# Side-chain replacements in a minibinder against a BadM/Rrf2 regulator

The target, a BadM/Rrf2 family transcriptional regulator from Burkholderiales: MRLTDYTDYALRVLMHLGAHPGEIITSREISQAHGISHNHLTKIVHQLGQLGVLSNLRGRAGGIRLARPPEQIMLGAVIRMTEPDFQMVECFAQDNTCTLAGRCKLKGLLLDATEAYLAKLDQVPLSTLLTPCARLTLPIT

The starting binder, 82 residues long: SEQAARRALERAENLYNYMQQQKRRFQRGEIKSRWMKQLIAAFKNFNAEDDGLPPALRRGLERAIAEEERLLRERLRREAQQ

A model of the two together, with the target as the first chain:
């Protein structure tokens, strides 16, 4: 399974903003730091703003910041919202010239695995990714 | 604080409007049932994990989510009868 470039960029934006708590970061800074095109960044900021995850502040002193604490942004929810039609599984279905009898069963197993993957990430807040790996401890509650 | 309450209202309104947009797309057949199931799961998470929401706003979002679940269940029943 592979995340789209769009989801990868969205996660990079969130990690960048989470590393700068309370700060307003310009889209230019994020674009330059992560190599994200202006077009992608505009779409990402708009969508995450609709979900109540980012705030986009207009004006000369404007920019982007988190709209809620990183502890309240779950990775699984972000991925669900940034992966349209679960293309991760539909890529396997793009061997669609194949009419093998097992095709429906294989697709069902891969969808189940994807749902389990996302359910695991529903328990992982963005804040977990913001600590150094040497000190990484998952919250017990 | 008044600022925190205003931000919470704004977040709730944004999420509600987005959910309504996706509901309309689903009703028009633009969203597959499989995808709508995952969107609903995300809506539940965003609502449940927003500790700063006043209870009335949280309940309003829960009602909107429940309506989308009902529509999904109706669609799935029809698909199973095909």
């Amino acid at each position: 399974m592979r995340l789209t470039d769009y989801t990868d960029y969205a996660l990079r934006v969130l990690m960048h903003l989470g590393a700068h708590p309370g700060e307003i970061i310009t889209s230019r800074e994020i674009s330059q730091a992560h190599g994200i095109s202006h077009n992608h960044l505009t779409k990402i900021v708009h969508q995450l703003g609709q979900l109540g995850v980012l705030s986009n502040l207009r004006g000369r002193a404007g920019g982007i910041r988190l709209a809620r604490p990183p502890e309240q942004i779950m990775l699984g929810a972000v991925i669900r919202m940034t992966e349209p039609d679960f293309q991760m599984v539909e890529c396997f279905a793009q061997d669609n010239t194949c009419t093998l009898a097992g095709r429906c069963k294989l697709k069902g197993l891969l969808l189940d695995a994807t749902e389990a993957y996302l359910a695991k990430l529903d328990q992982v807040p963005l804040s977990t990714l913001l600590t150094p790996c040497a000190r990484l401890t998952l919250p017990i509650t | 604080s008044e600022q925190a309450a205003r931000r919470a209202l704004e977040r709730a309104e944004n999420l509600y409007n987005y959910m309504q947009q996706q509901k309309r797309r689903f009703q028009r057949g633009e969203i597959k049932s499989r995808w709508m199931k995952q969107l609903i799961a995300a809506f539940k998470n965003f609502n449940a994990e927003d500790d700063g929401l006043p209870p009335a706003l949280r309940r309003g979002l829960e009602r909107a989510i429940a309506e989308e679940e009902r529509l999904l269940r109706e669609r799935l029943r029809r698909e199973a009868q095909q």

The site combines nonpolar target residues, including Leu51, Val53, Met74, Ala77 and Met81, with polar and charged ones, including Gln50, Arg65, Arg68, Gln72 and Arg80, and a loop running through Glu83 to Phe86. The binder meets it with two helices and the loop after the second.

All structures and outcomes here are computed predictions, untested by experiment. Each trial makes one replacement in the best binder so far, called the parent sequence.

## Trial 1

What is the expected affinity change for Phe43Trp?

A decrease. Phe43, on binder helix 2, rests against the target's Met81. Tryptophan is also aromatic, but its larger ring system may not fit the same space. The variant has no reliable modelled pose, so crowding is only an inference.

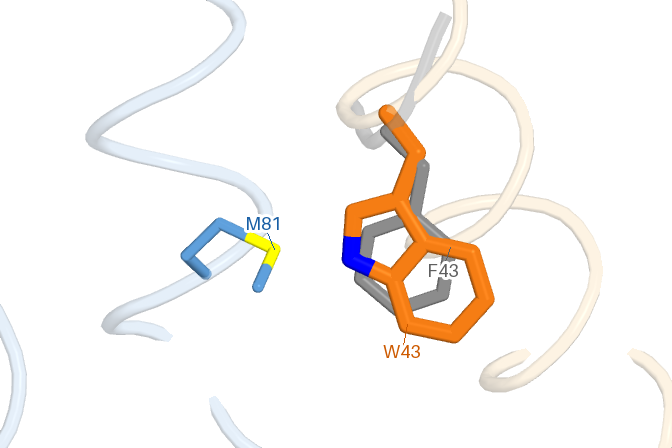
Phe43Trp overlaid on the parent pose, with the old side chain gray, the new one orange and target Met81 blue. The close-ups each come from a single predicted structure, whose polar contacts are dashed; a bond that most other predictions lack is treated as absent in the text.

## Trial 2

How would Asp50Arg change the binder's predicted engagement with the target?

It weakens engagement. Asp50, in the binder loop after helix 2, lies against target Arg68 and forms a salt bridge with it. The variant cannot be placed confidently, but reversing the charge presumably trades that attraction for repulsion.

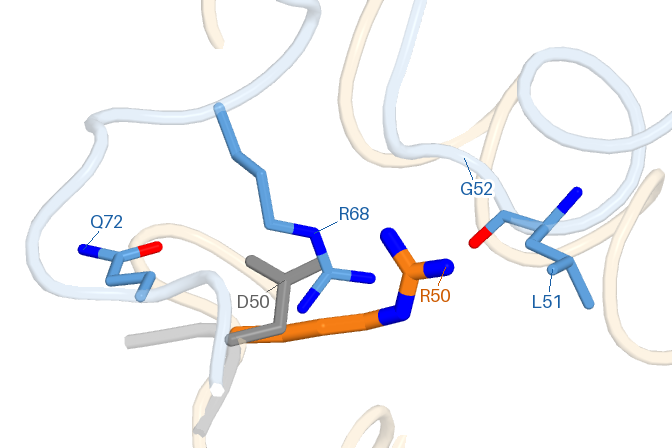
Asp50Arg overlaid on the parent pose, near target Arg68 and Gln72.

## Trial 3

For modelled binding, is Asn14Lys an upgrade or a downgrade?

A downgrade. Asn14, on binder helix 1, hydrogen-bonds to the backbone of target Gly49 and touches target Gln50. A short amide plausibly suits this close approach better than a long, charged chain, although the lysine's own contacts are uncertain.

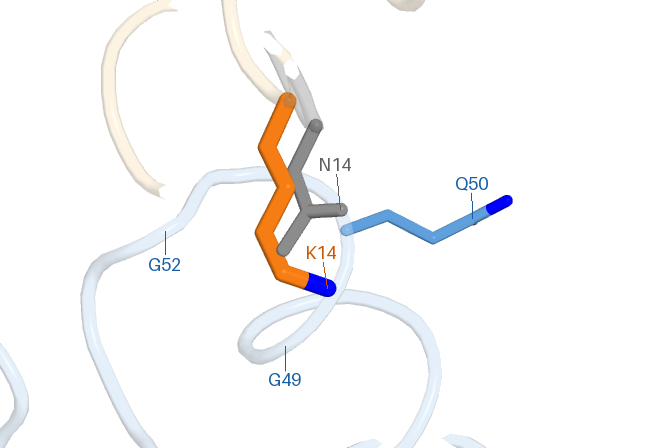
Asn14Lys beside target Gly49, Gln50 and Gly52.

## Trial 4

Which label fits the prediction for Ala42Ser: beneficial, detrimental or neutral?

Detrimental. Ala42, on binder helix 2, nestles among the target's Ala77, Arg80 and Met81. Serine adds a hydroxyl that may have to shed water without finding a hydrogen-bond partner. No dependable pose is available to confirm this.

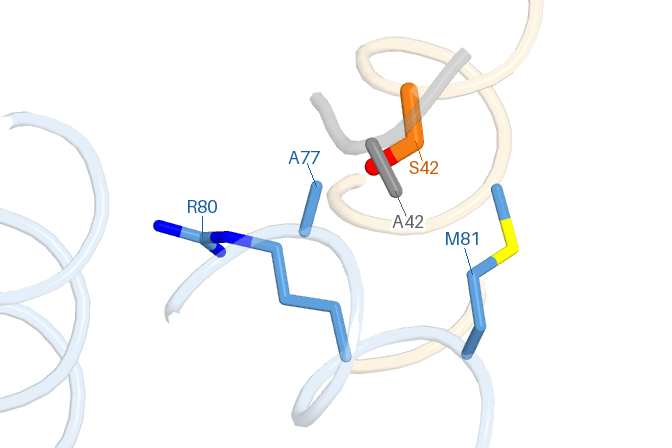
Ala42Ser with target Ala77, Arg80 and Met81.

## Trial 5

Does Phe46Asp improve the binder's predicted affinity?

No, it drops. Phe46, on binder helix 2, covers a hydrophobic patch formed by target Leu51, Val53, Ala77 and Met81, while its backbone hydrogen-bonds to target Arg68. The variant's placement is unresolved, but a small, charged aspartate is probably a poor match for that patch.

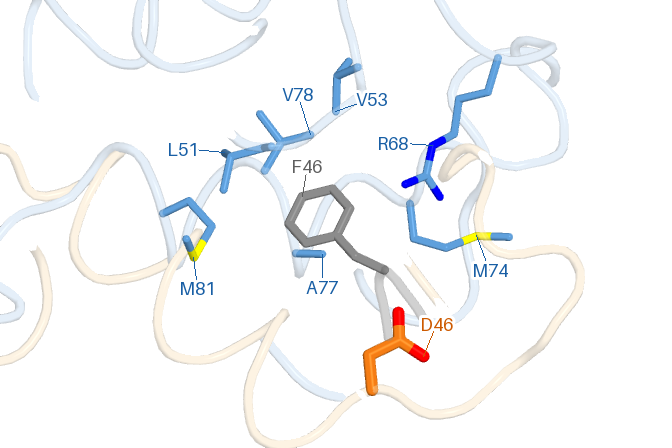
Phe46Asp overlaid on the parent pose, among target Leu51, Val53, Arg68, Ala77 and Met81.

## Trial 6

What affinity change is expected from Asp50Glu?

A decrease. Glutamate keeps the negative charge that pairs binder Asp50 with target Arg68, yet the variant finds no convincing pose. Charge alone therefore seems insufficient: the extra methylene may misplace the carboxylate or alter the loop's shape.

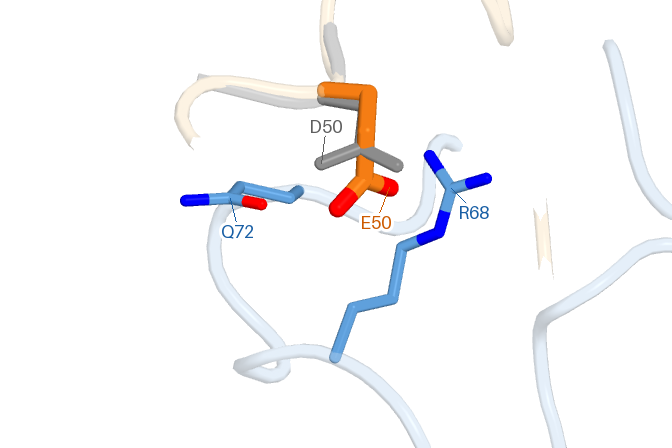
Asp50Glu overlaid on the parent pose, with target Arg68 and Gln72.

## Trial 7

How would Phe43Leu change modelled engagement?

It weakens it. Leucine offers target Met81 a smaller hydrophobic partner than binder Phe43 does, and its contacts cannot be assigned reliably. Since tryptophan also loses, the position seems to prefer phenylalanine's particular size and shape.

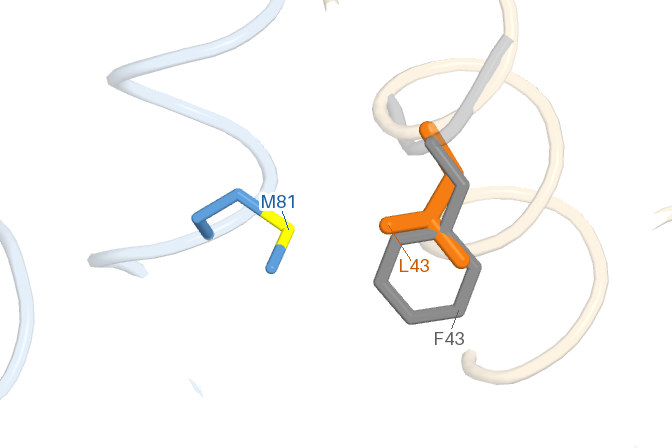
Phe43Leu overlaid on the parent pose, beside target Met81.

## Trial 8

Is Asp50Gln a predicted upgrade or downgrade for binding?

A downgrade. Glutamine can form hydrogen bonds, but it cannot reproduce the salt bridge between binder Asp50 and target Arg68, and it shares glutamate's extra length. Either difference could matter, and the uncertain pose does not separate them.

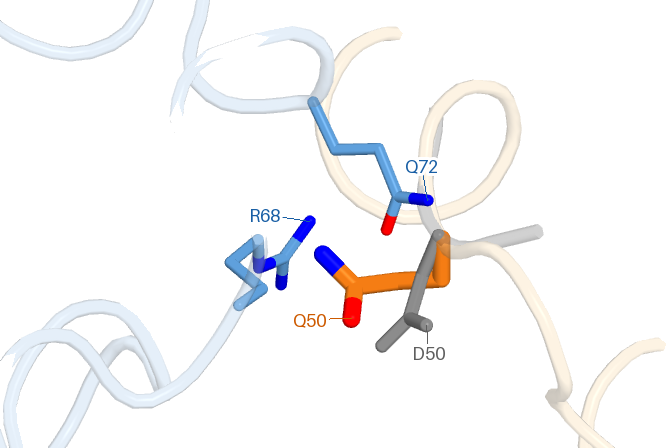
Asp50Gln overlaid on the parent pose, with target Arg68 and Gln72.

## Trial 9

Is Asp51Tyr computed to be beneficial, detrimental or neutral?

Detrimental. Binder loop residue Asp51 touches target Gln72, whereas the tyrosine variant has no trustworthy placement. A bulky ring may disturb the loop, or the lost negative charge may matter. The starting design remains the parent sequence.

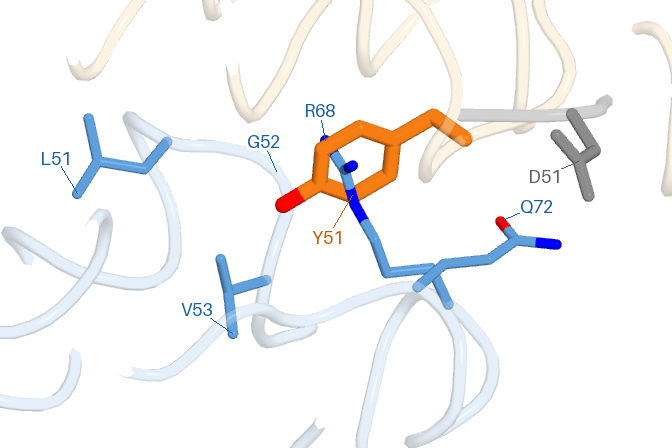
Asp51Tyr overlaid on the parent pose, near target Val53, Arg68 and Gln72.

## Trial 10

Does Arg7Glu improve predicted affinity?

Yes, greatly. Arg7, on binder helix 1, holds a positive charge close to the target's Arg65. Glutamate forms a salt bridge with that same arginine, so one replacement probably both removes a repulsion and adds an attraction. Arg7Glu joins the parent sequence.

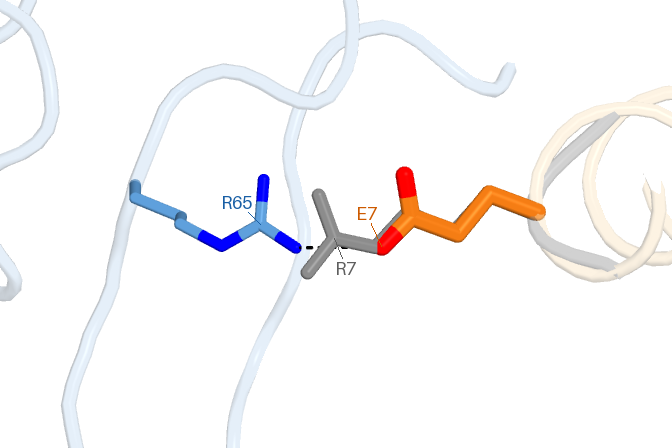
Arg7Glu beside target Arg65.

## Trial 11

What is the expected affinity change for Asp50Pro?

A large decrease from the new parent sequence. Proline has no charge to offer target Arg68 and restricts the binder loop's backbone, and no credible pose emerges. With arginine, glutamate and glutamine also losing here, the position appears to need a short acidic side chain.

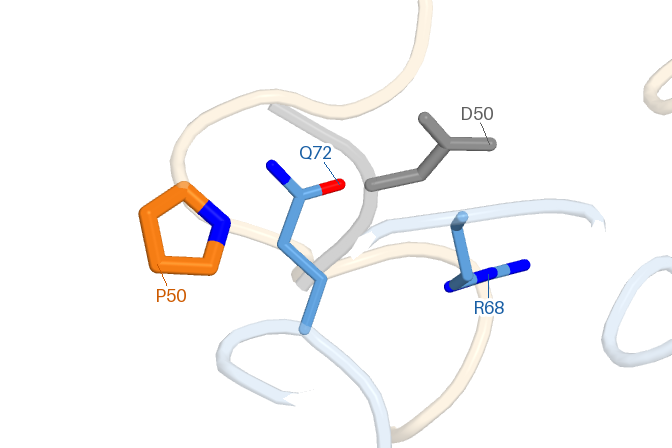
Asp50Pro overlaid on the parent pose, with target Arg68 and Gln72.

## Trial 12

How would Gln38Phe change predicted engagement?

It weakens engagement sharply. In the parent sequence, Gln38 on helix 2 hydrogen-bonds to target Arg80 and leans on target Phe86. Phenylalanine cannot make that hydrogen bond and adds bulk. Both are plausible costs, though the ring's contacts remain unknown.

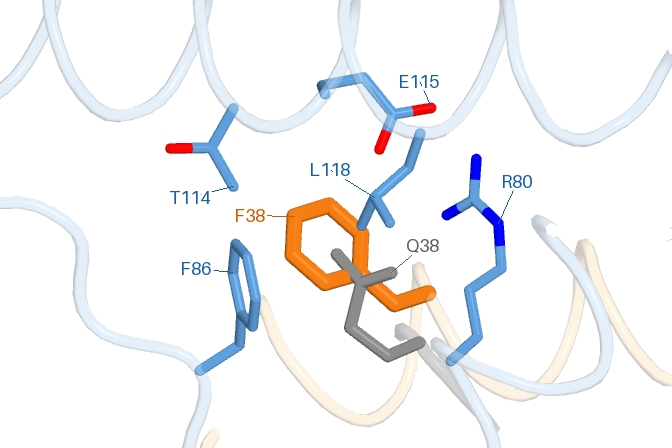
Gln38Phe among target Arg80, Phe86, Glu115 and Leu118.

## Trial 13

For computed binding, is Asp51His an upgrade or a downgrade?

A large downgrade. Binder Asp51 now both touches target Gln72 and makes a backbone hydrogen bond to it. The histidine variant cannot be positioned with confidence. Like tyrosine, it puts a ring in place of a small acid, which may unsettle the loop.

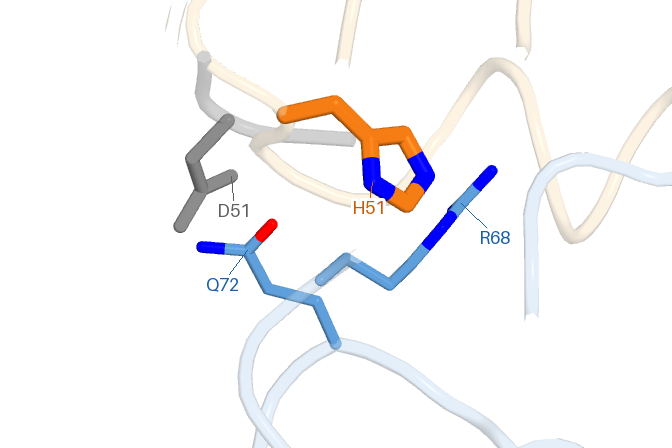
Asp51His overlaid on the parent pose, with target Arg68 and Gln72.

## Trial 14

Which label fits the prediction for Trp35Lys: beneficial, detrimental or neutral?

Strongly beneficial. Trp35, on binder helix 2, lies against target Pro84, Asp85 and Phe86 in the starting design, but only grazes Asp85 in the current parent sequence. Lysine hydrogen-bonds to the backbone of target Arg80, Met81 and Glu83 and rests on target Pro84.

Backbone carbonyls are often exposed where a helix ends, and an ammonium group suits them well, which likely explains the gain. Elsewhere, binder Gln38 gains packing against target Arg80, while binder Arg11 and Arg34 lose contact with target Ala67 and Leu111, respectively. Trp35Lys is carried forward.

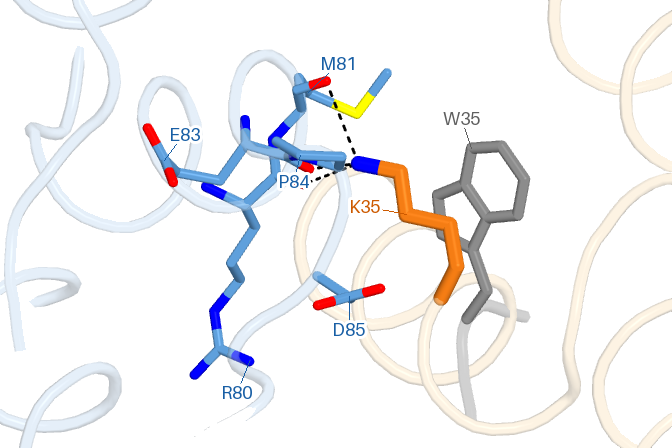
Trp35Lys with target Arg80, Met81, Glu83, Pro84 and Asp85.

## Trial 15

Does Glu49Ala improve modelled affinity?

No, it stays about the same. Glu49, at the end of binder helix 2, touches target Gln72 and Met74, and alanine keeps both contacts, suggesting that the carboxylate adds little. Binder Arg11 gains packing and a hydrogen bond to the backbone of target Ala67, while binder Gln38 loses its packing against target Arg80. The replacement is not kept.

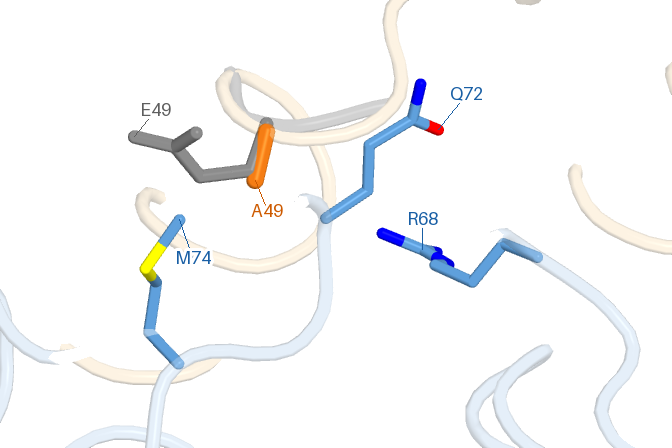
Glu49Ala near target Arg68, Gln72 and Met74.

## Trial 16

What affinity change is expected from Leu39Ile?

An increase. Both side chains contact target Met81 from binder helix 2, so that contact alone does not explain the gain. Isoleucine branches closer to the backbone and may adjust how the helices sit.

Consistent with this, binder Arg11 gains packing against target Ala67 and a hydrogen bond to its backbone, and binder Leu15 reaches target Leu51, although binder Phe46 loses contact with target Met81. Leu39Ile joins the parent sequence.

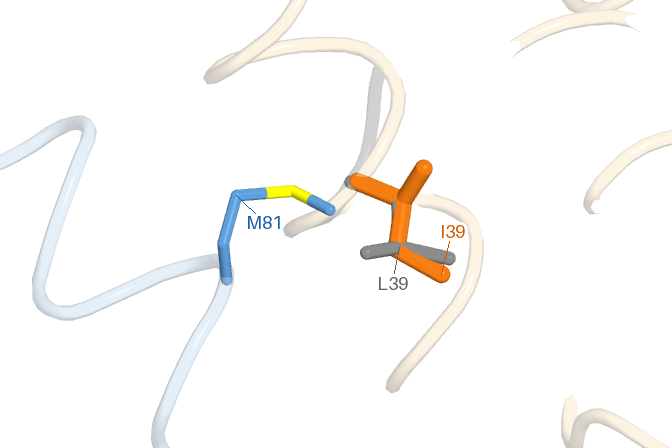
Leu39Ile beside target Met81.

## Trial 17

How would Glu49Phe change predicted engagement?

It leaves engagement essentially unchanged. Binder Glu49 now touches only target Met74, and phenylalanine does the same. Acidic, small and aromatic side chains fare alike here, which suggests a tolerant position. The parent sequence keeps Glu49.

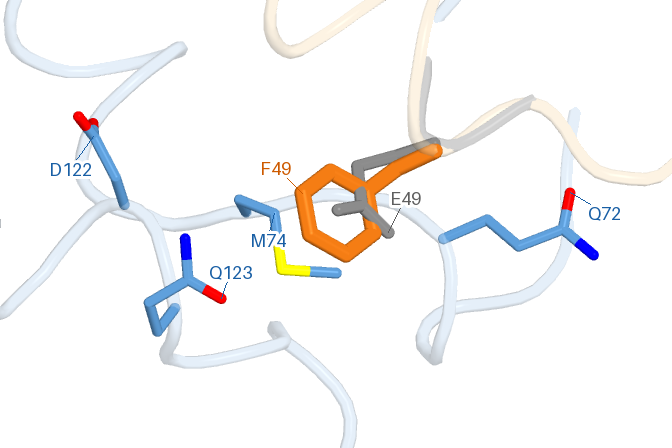
Glu49Phe near target Gln72, Met74, Asp122 and Gln123.

## The resulting design and what the target wants

The best design carries Arg7Glu, Trp35Lys and Leu39Ile. It has a confidently modelled interface and is predicted to bind far better than the starting design.

Its sequence: SEQAAREALERAENLYNYMQQQKRRFQRGEIKSRKMKQIIAAFKNFNAEDDGLPPALRRGLERAIAEEERLLRERLRREAQQ

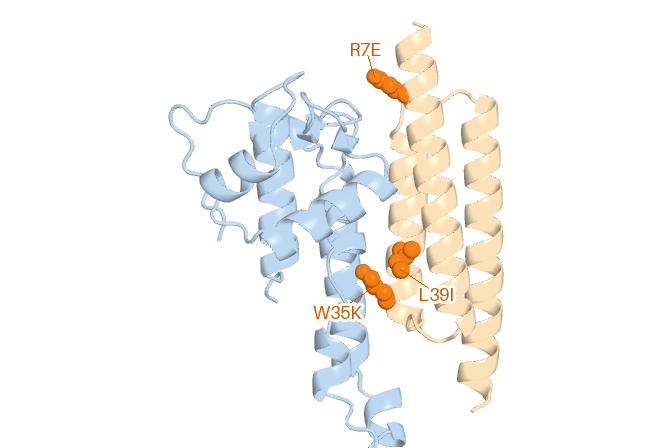
The final complex, with the target pale blue, the binder pale orange and side chains that differ from the start as orange spheres.

At the hydrophobic centre, the predictions favor binder Phe46 against target Leu51, Val53, Ala77 and Val78, with binder Ile39, Ala42 and Phe43 around target Met81. Shape appears to matter alongside hydrophobicity: isoleucine outranks leucine at binder position 39, and phenylalanine outranks both leucine and tryptophan at 43.

Around that centre, they favor matched polar partners: binder Glu7 for target Arg65, binder Asp50 for target Arg68, and binder Lys35 for the target backbone at Arg80, Met81 and Glu83. The binder's Asn14, Gln38 and Asp51 are also preferred to the alternatives tried, while its position 49 is permissive.

In the binder, the predictions argue against positive charge facing the target's Arg65 or Arg68, polar groups at 42 or 46, lysine at 14, rings at 35, 38 or 51, and even a conservative replacement of Asp50.